Client: My target is a DUF5666 domain-containing protein from Marinobacter. What is its site like?

Consultant: It is a broad, largely nonpolar surface of strands and adjoining loops. Every structure and binding effect we discuss is computed, not measured.

Client: The target sequence is: MKTDVSESTTMEKGVPGGVHTRTERLEATVRTINYDARTVTLADDDGNMKTITVGPDAVNFNQVEVGDRVTVVYIEETVVYLKAIGETSTDGAAGMAAAAPEGQKPRGFAGGTAQVTAVVKSVNLEHHTATLEFPNGDVRQVPVRDDVKLSNDQVGREVVIQITAAVALSVDKAE

My starting minibinder is: LVYVVSFRKGEEQEKKAKEFEKEKKKVFPWLSDDDDDDEDWRLPERVLLIIKNPEEVIEEYYPFL

Predicted complex (target, then binder):
């Protein structure tokens, strides 16, 4: 199946970090359904086909009909910034899900967010890199954007990484 | 209906992620099929991965310092 992908990155010149956004959109038409096997064959507008098995927790599978339009939309946003000296923050994650009531065509949403804080362990001025230690103990050397000035004063500073993502699915009757 | 689940890092986070996964399966059961070779149908699992183990997904795309 083919998806439409859009990506963008926003950052301020010389300012560490930025915002990265990725979106994906899939549209397909229901070609065939086997209600007993709980399978559905989808075709995109280019004629690519995929057959999926629908799990028993899909209480609205019986509402799906041949010719229905399936839309899946995904967004993901990553925010990275250097934490201000003295700023407090708390790592964590949260999630949310919602679905259409029983008796309607399938429609739903699942989303979540997480925050990870890494510590700058060292900087390499010659190679323009920084070494980060993540909460799970991983240590990684990462390239630093060319327009960001590195200095040894940044050792001990914290990098906050926030990831938010959501996926939505809808099944609509053909027009 | 909407339901918000908040996680803490650690063992409690893993319990909450399993609870979210159960709710996600109720919402998107056709995206939780048996084979993971098709990236188009794994997007709900990526949302779960972000909540459950965000370090696995952050490595490739963040500008830094």
């Amino acid at each position: 199946m083919k998806t439409d992908v859009s990506e963008s990155t926003t950052m301020e010149k010389g300012v560490p970090g930025g915002v990265h956004t990725r979106t994906e959109r899939l549209e397909a038409t229901v070609r065939t359904i086997n209600y007993d096997a709980r399978t559905v064959t989808l075709a995109d507008d280019d004629g690519n086909m995929k057959t999926i098995t629908v799990g028993p927790d899909a209480v609205n599978f019986n509402q799906v009909e041949v010719g229905d339009r399936v839309t899946v939309v995904y967004i993901e946003e990553t925010v990275v910034y250097l934490k201000a000296i003295g700023e407090t923050s708390t790592d964590g994650a949260a999630g949310m899900a919602a679905a259409a009531p029983e008796g309607q065509k399938p429609r739903g949403f699942a989303g979540g967010t997480a925050q990870v804080t890494a510590v700058v362990k060292s900087v390499n001025l010659e190679h323009h890199t920084a070494t980060l230690e993540f909460p799970n103990g991983d240590v990684r050397q990462v390239p630093v954007r060319d327009d960001v000035k590195l200095s040894n004063d940044q050792v001990g500073r914290e990098v906050v990484i926030q990831i938010t993502a959501a996926v939505a699915l809808s099944v609509d009757k053909a027009e | 209906l909407v339901y918000v689940v908040s996680f803490r890092k650690g063992e409690e986070q893993e319990k909450k992620a399993k609870e979210f996964e159960k709710e996600k399966k109720k919402v998107f059961p056709w995206l939780s099929d048996d084979d993971d070779d098709d990236e188009d149908w794994r997007l709900p699992e990526r949302v779960l991965l972000i909540i459950k183990n965000p370090e696995e997904v952050i490595e490739e795309y963040y500008p830094f310092l």

Binder F20, in the first helix, rests on target G95 and M96. Is the F20->N variant a weaker or stronger partner?

Consultant: Much weaker, the prediction suggests, with no reliable pose. Asparagine probably cannot cover this nonpolar patch as the ring does.

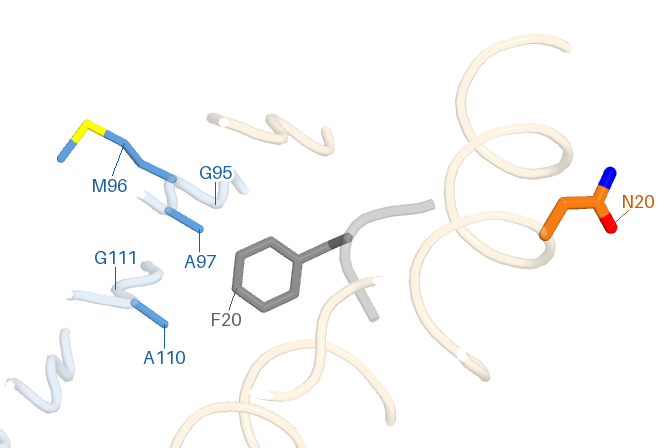
F20->N overlaid on the earlier pose near target G95 and M96, with the old side chain gray, the new orange and target residues blue. These views use one predicted model apiece and draw its polar contacts as dashes; the text counts only contacts that most of the models share.

Client: K9 grazes target P135; in the third helix, I58 contacts target V116, F134 and I161, and F64 target L132, V142 and V159. Does K9->E/I58->L/F64->N bind less well than the template, our best design so far?

Consultant: Yes, far less well in the model, which cannot place it confidently. Losing F64's hydrophobic contacts may contribute.

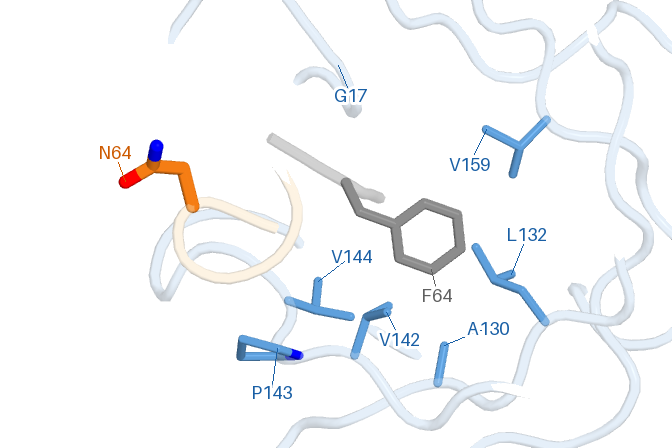
F64->N overlaid near target L132, V142 and V159.

Client: Y3's backbone pairs with target A97. How would you describe the impact of Y3->F?

Consultant: Positive, by prediction, so this becomes the template. The pairing stays, and further along K9 gains a backbone bond to target D91. Why removing the hydroxyl helps is unclear.

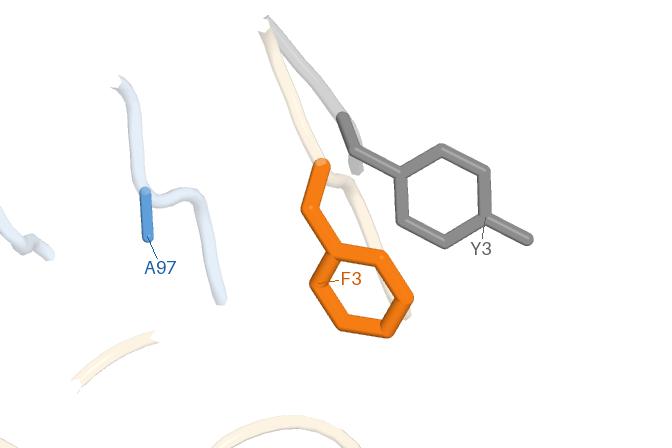
Y3->F beside target A97.

Client: F7 pairs with target A93, L43 touches target Y74, and E55 and I58 share target V116 and F134. Is F7->P/L43->A/E55->R/I58->L weaker or stronger?

Consultant: Much weaker, as modelled, without a dependable pose. Proline lacks the backbone NH used in strand pairing, making it one suspect among four.

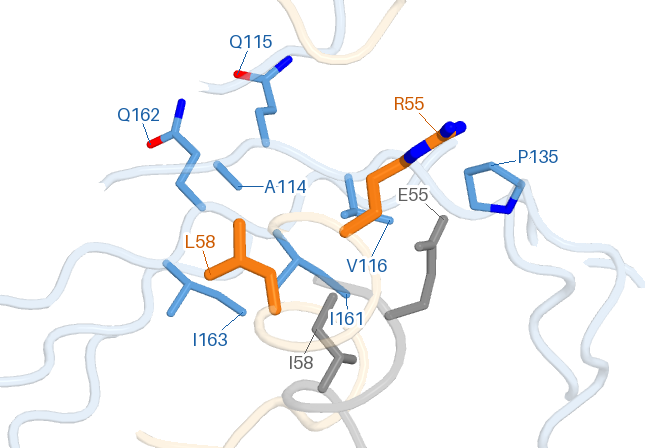
E55->R/I58->L overlaid near target V116, P135 and I161.

Client: V2 touches target M96, Y62 target T78, and F64 target L132, V142 and I161. Does V2->I/Y62->L/F64->L bind less well?

Consultant: Yes, predicted binding falls. I2 makes little contact, L62 moves to target F134 and V142, and L64 to target M11, G17 and V80. No single mutation can be blamed.

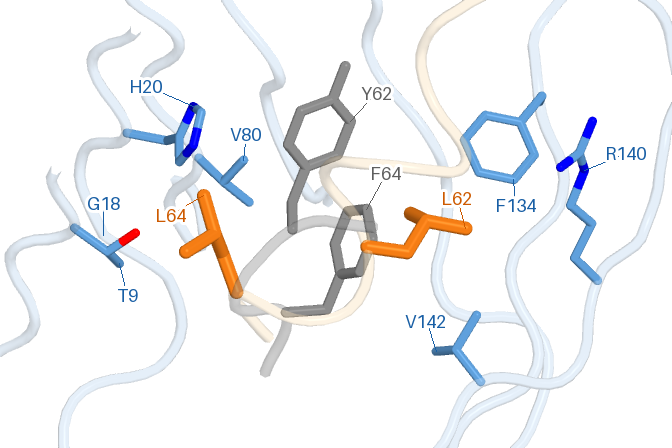
Y62->L/F64->L near target V80, F134 and V142.

Client: V5 pairs with target G95, P44 meets target V167, and F64 sits as before. What is the impact of V5->I/P44->V/F64->L?

Consultant: Negative, the model suggests. I5 and V44 keep those partners, while L64 shifts toward target H20 and V80. Proline may help shape the second helix, though that is not isolated.

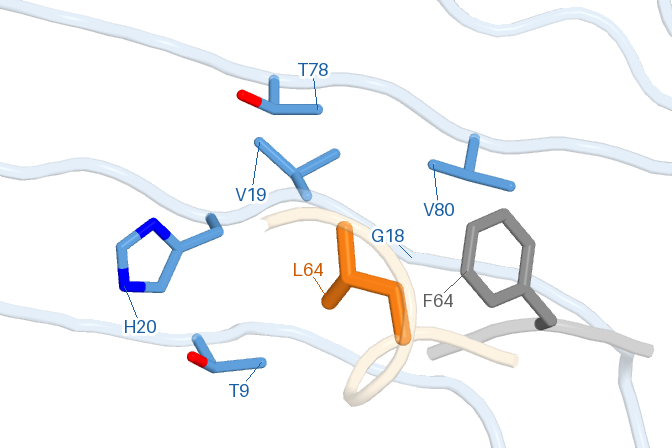
F64->L near target G18, H20 and V80, with the old binder overlaid.

Client: L1's backbone bonds to target A99, and P63, next to F64, touches target M11, G17 and G18. Is L1->I/P63->Y/F64->Y weaker or stronger?

Consultant: Weaker, by prediction. I1 loses that bond, Y63 meets target P143, and Y64 target T9 and H20. The bulkier helix end may fit poorly.

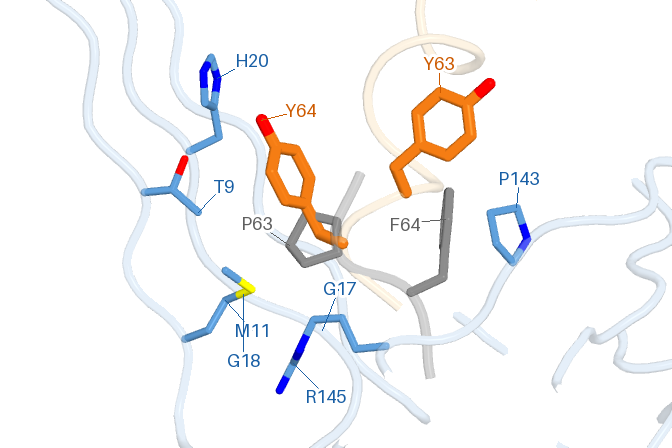
P63->Y/F64->Y near target T9, H20 and P143.

Client: Loop residue P29 bonds to target G55's backbone, while F64 and L65 cover target L132, V142, V144 and V159. Does P29->T/F64->H/L65->Q bind less well?

Consultant: Yes, far less well as computed, and its placement is uncertain. Two polar replacements probably suit that greasy patch badly.

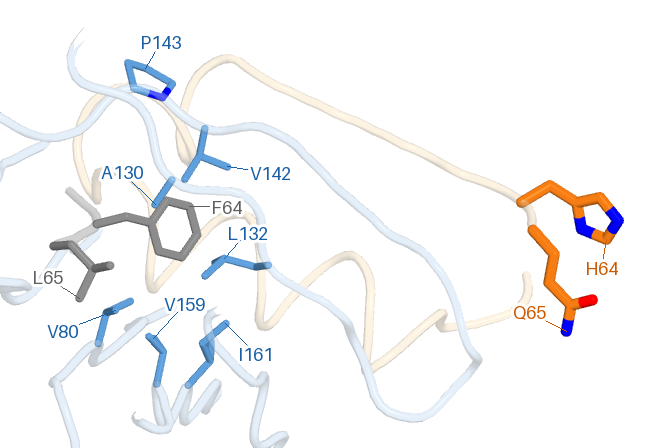
F64->H/L65->Q overlaid near target L132, V142 and V159.

Client: K9, just past the strand, lies against target D91, their backbones bonded. How does K9->H affect binding?

Consultant: Negatively, the prediction says. Histidine only brushes target D91 and the bond disappears, perhaps fraying the strand pairing.

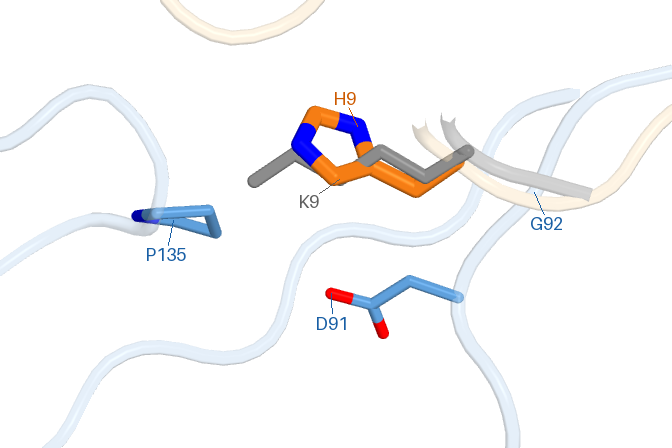
K9->H near target D91 and P135.

Client: K26, in the first helix, only skims target D57 and A58. Is K26->N a weaker or stronger partner?

Consultant: Much weaker, as modelled. N26 still skims target D57, but binder L31 loses its backbone bond to target T53 and its contact with target G55. Asparagine favors helices less, which might unsettle the following loop.

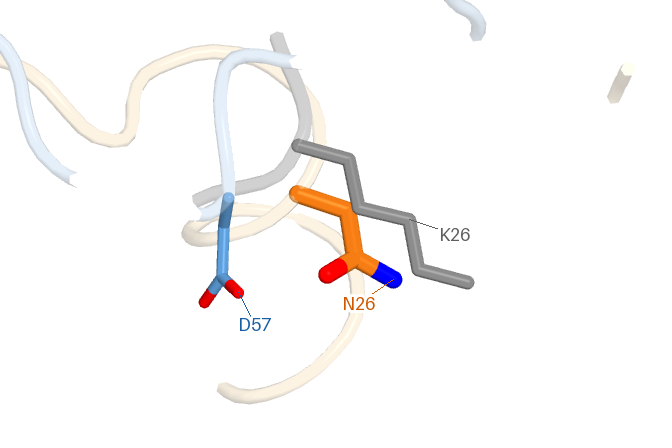
K26->N beside target D57.

Client: P29 also leans on target A58. Does P29->W bind less well than the template?

Consultant: Yes, less well by prediction. Tryptophan reaches further, to target V40, V54, P106 and L169, while binder D40 loses a hydrogen bond to target T3. The bulk may strain the loop despite the added contact.

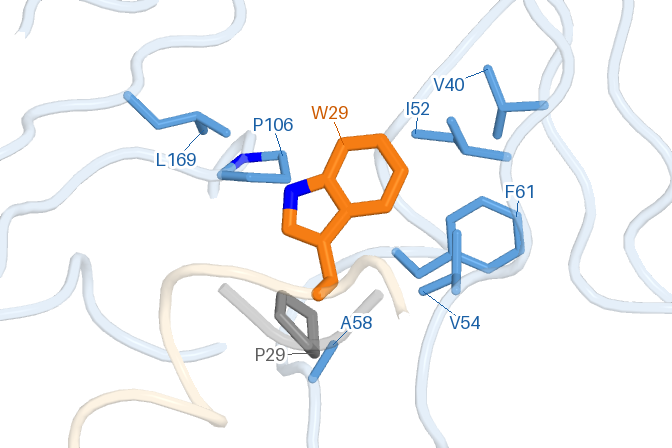
P29->W among target V40, V54, P106 and L169.

Client: K24 lightly touches target A97 and A110, and K25 target D57. L65 contacts target V144 and V159 and bonds to target R145's backbone. What is the impact of K24->M/K25->R/L65->I?

Consultant: Positive, by prediction, and all three enter the template. M24 settles on target A110, while R25 and I65 make only marginal contact. Methionine plausibly suits that nonpolar spot, but the credit cannot be divided.

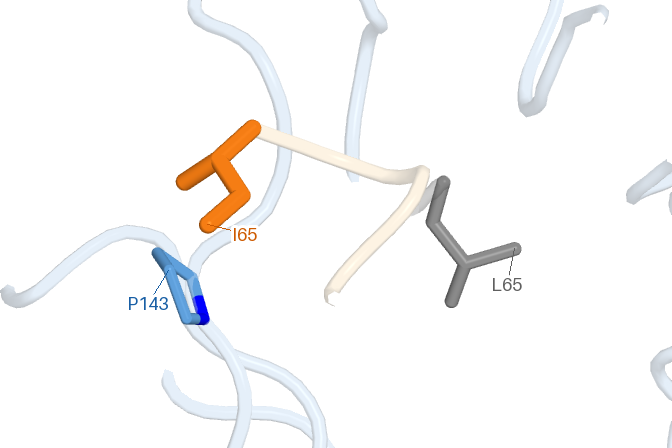
L65->I near target P143, with the old binder overlaid.

Client: S6, in the strand, sits against target A94. Is S6->W weaker or stronger?

Consultant: Apparently neither, in the model, so serine stays. Tryptophan touches the same alanine and seems to find no use for its size.

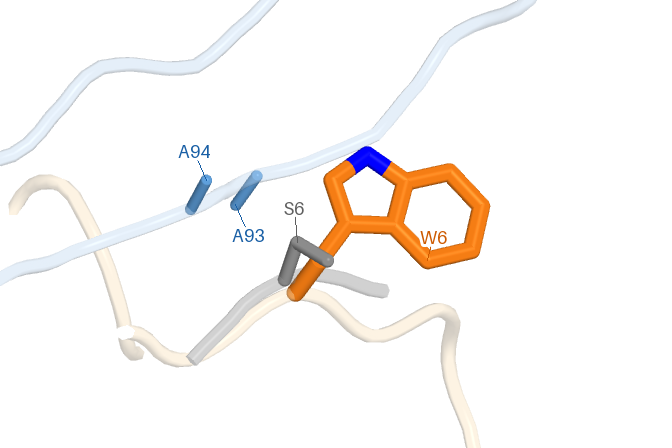
S6->W beside target A93 and A94.

Client: V5 pairs with target G95, and P29 touches target V54 and A58. I58 contacts target V116, F134, I161 and I163, and F64 now target V80. Does V5->I/P29->G/I58->A/F64->L bind less well?

Consultant: No, it is predicted to bind better and becomes the template. I5 keeps its pairing, binder A58 retains target V116 and I161, and L64 meets target M11 and V80. Binder R25, K26 and G29 gain backbone bonds to target A58, V59 and G55, respectively, perhaps through glycine's flexibility. V5->I and F64->L also appear in losing variants, so context may matter.

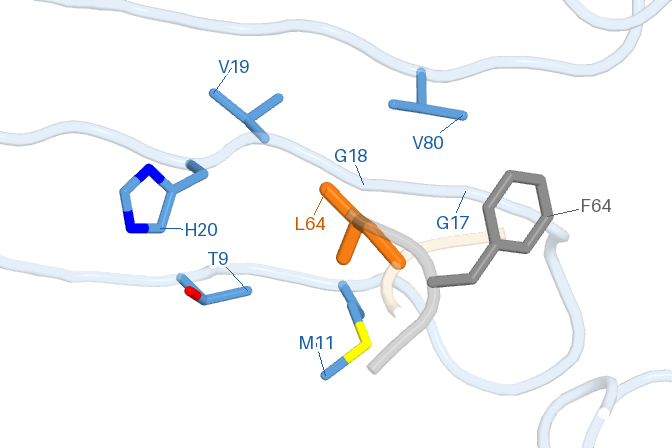
F64->L near target M11 and V80.

Client: Loop residue D40 touches target T3, close to the similarly charged target E24. How would you describe the impact of D40->M?

Consultant: Negative, as computed. Methionine reaches target L26 and L42, but binder W41 loses target M1. Aspartate may support the loop's shape despite the nearby charge.

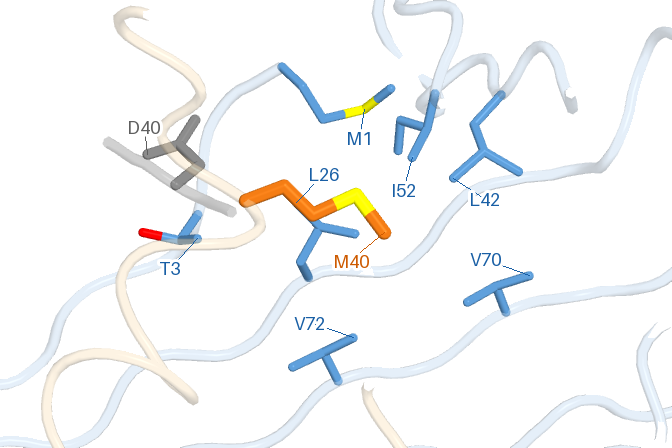
D40->M near target T3, L26 and L42.

Client: V4 touches target M96, V27 target A99, G108 and L169, and Y62 target F134, R140 and V142. L49 has no lasting partner. Is V4->I/V27->T/L49->E/Y62->L weaker or stronger?

Consultant: Weaker, the prediction suggests. I4 and L62 keep their partners, E49 stays free, and T27 loses target A99. A hydroxyl may be unwelcome there, though binder R46 also loses its hydrogen bond to target Y74.

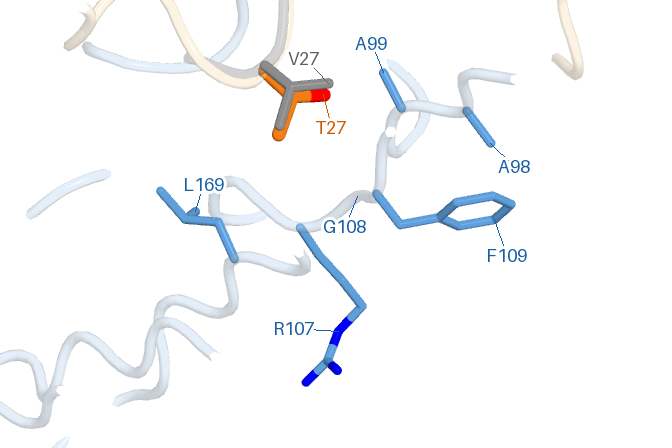
V27->T near target A99, G108 and L169.

Client: F3 pairs with target A97, R8 touches target T90, F28 covers target F109, A110 and V167 through L169, and I50 meets target I163. Does F3->W/R8->M/F28->W/I50->Q bind less well?

Consultant: Yes, far less well by prediction. W3 loses its pairing, M8 disengages, and W28 leaves target F109 and A110. Q50 hydrogen-bonds to the target backbone at G112 and I163, which apparently cannot offset those losses.

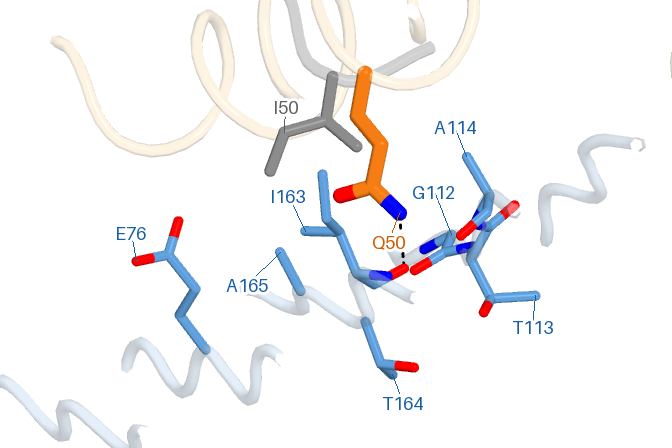
I50->Q near target G112, T113 and I163.

Client: Which design is best overall?

Consultant: The one carrying Y3->F/V5->I/K24->M/K25->R/P29->G/I58->A/F64->L/L65->I, predicted to bind far better than the start: LVFVISFRKGEEQEKKAKEFEKEMRKVFGWLSDDDDDDEDWRLPERVLLIIKNPEEVAEEYYPLI

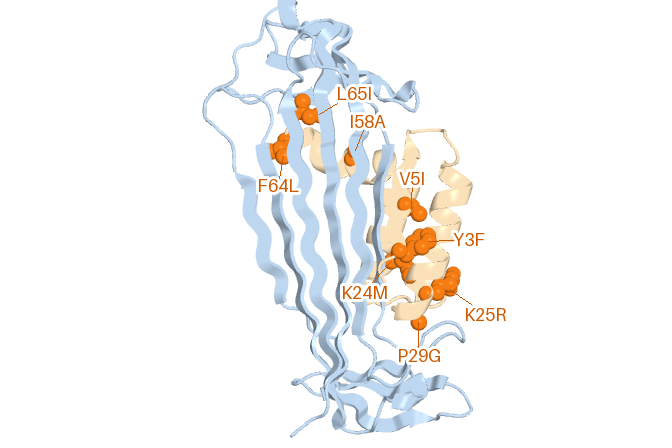
The final complex, target pale blue and binder pale orange, with side chains changed from the start as orange spheres.

Client: What does this target want from a binder?

Consultant: The predictions favor a strand whose backbone pairs through binder positions 3, 5, 7 and 9 with target A97, G95, A93 and D91. Beside it they favor nonpolar side chains: binder F20 over target G95 and M96, M24 on target A110, and V27 and F28 around target L169. In the second helix, binder V47 and I50 cover the target strand around A165 and I163, while R46 forms a salt bridge with target E76. In the third, E59 bridges to target R140, and Y62, L64 and the terminal I65 cover hydrophobic patches.

They disfavor asparagine at binder positions 20 and 26, histidine at 9, methionine at 40 and tryptophan at 29, where the best design has glycine. Less certainly, since these come with other mutations, they also argue against proline in the strand and polar side chains at 64 and 65.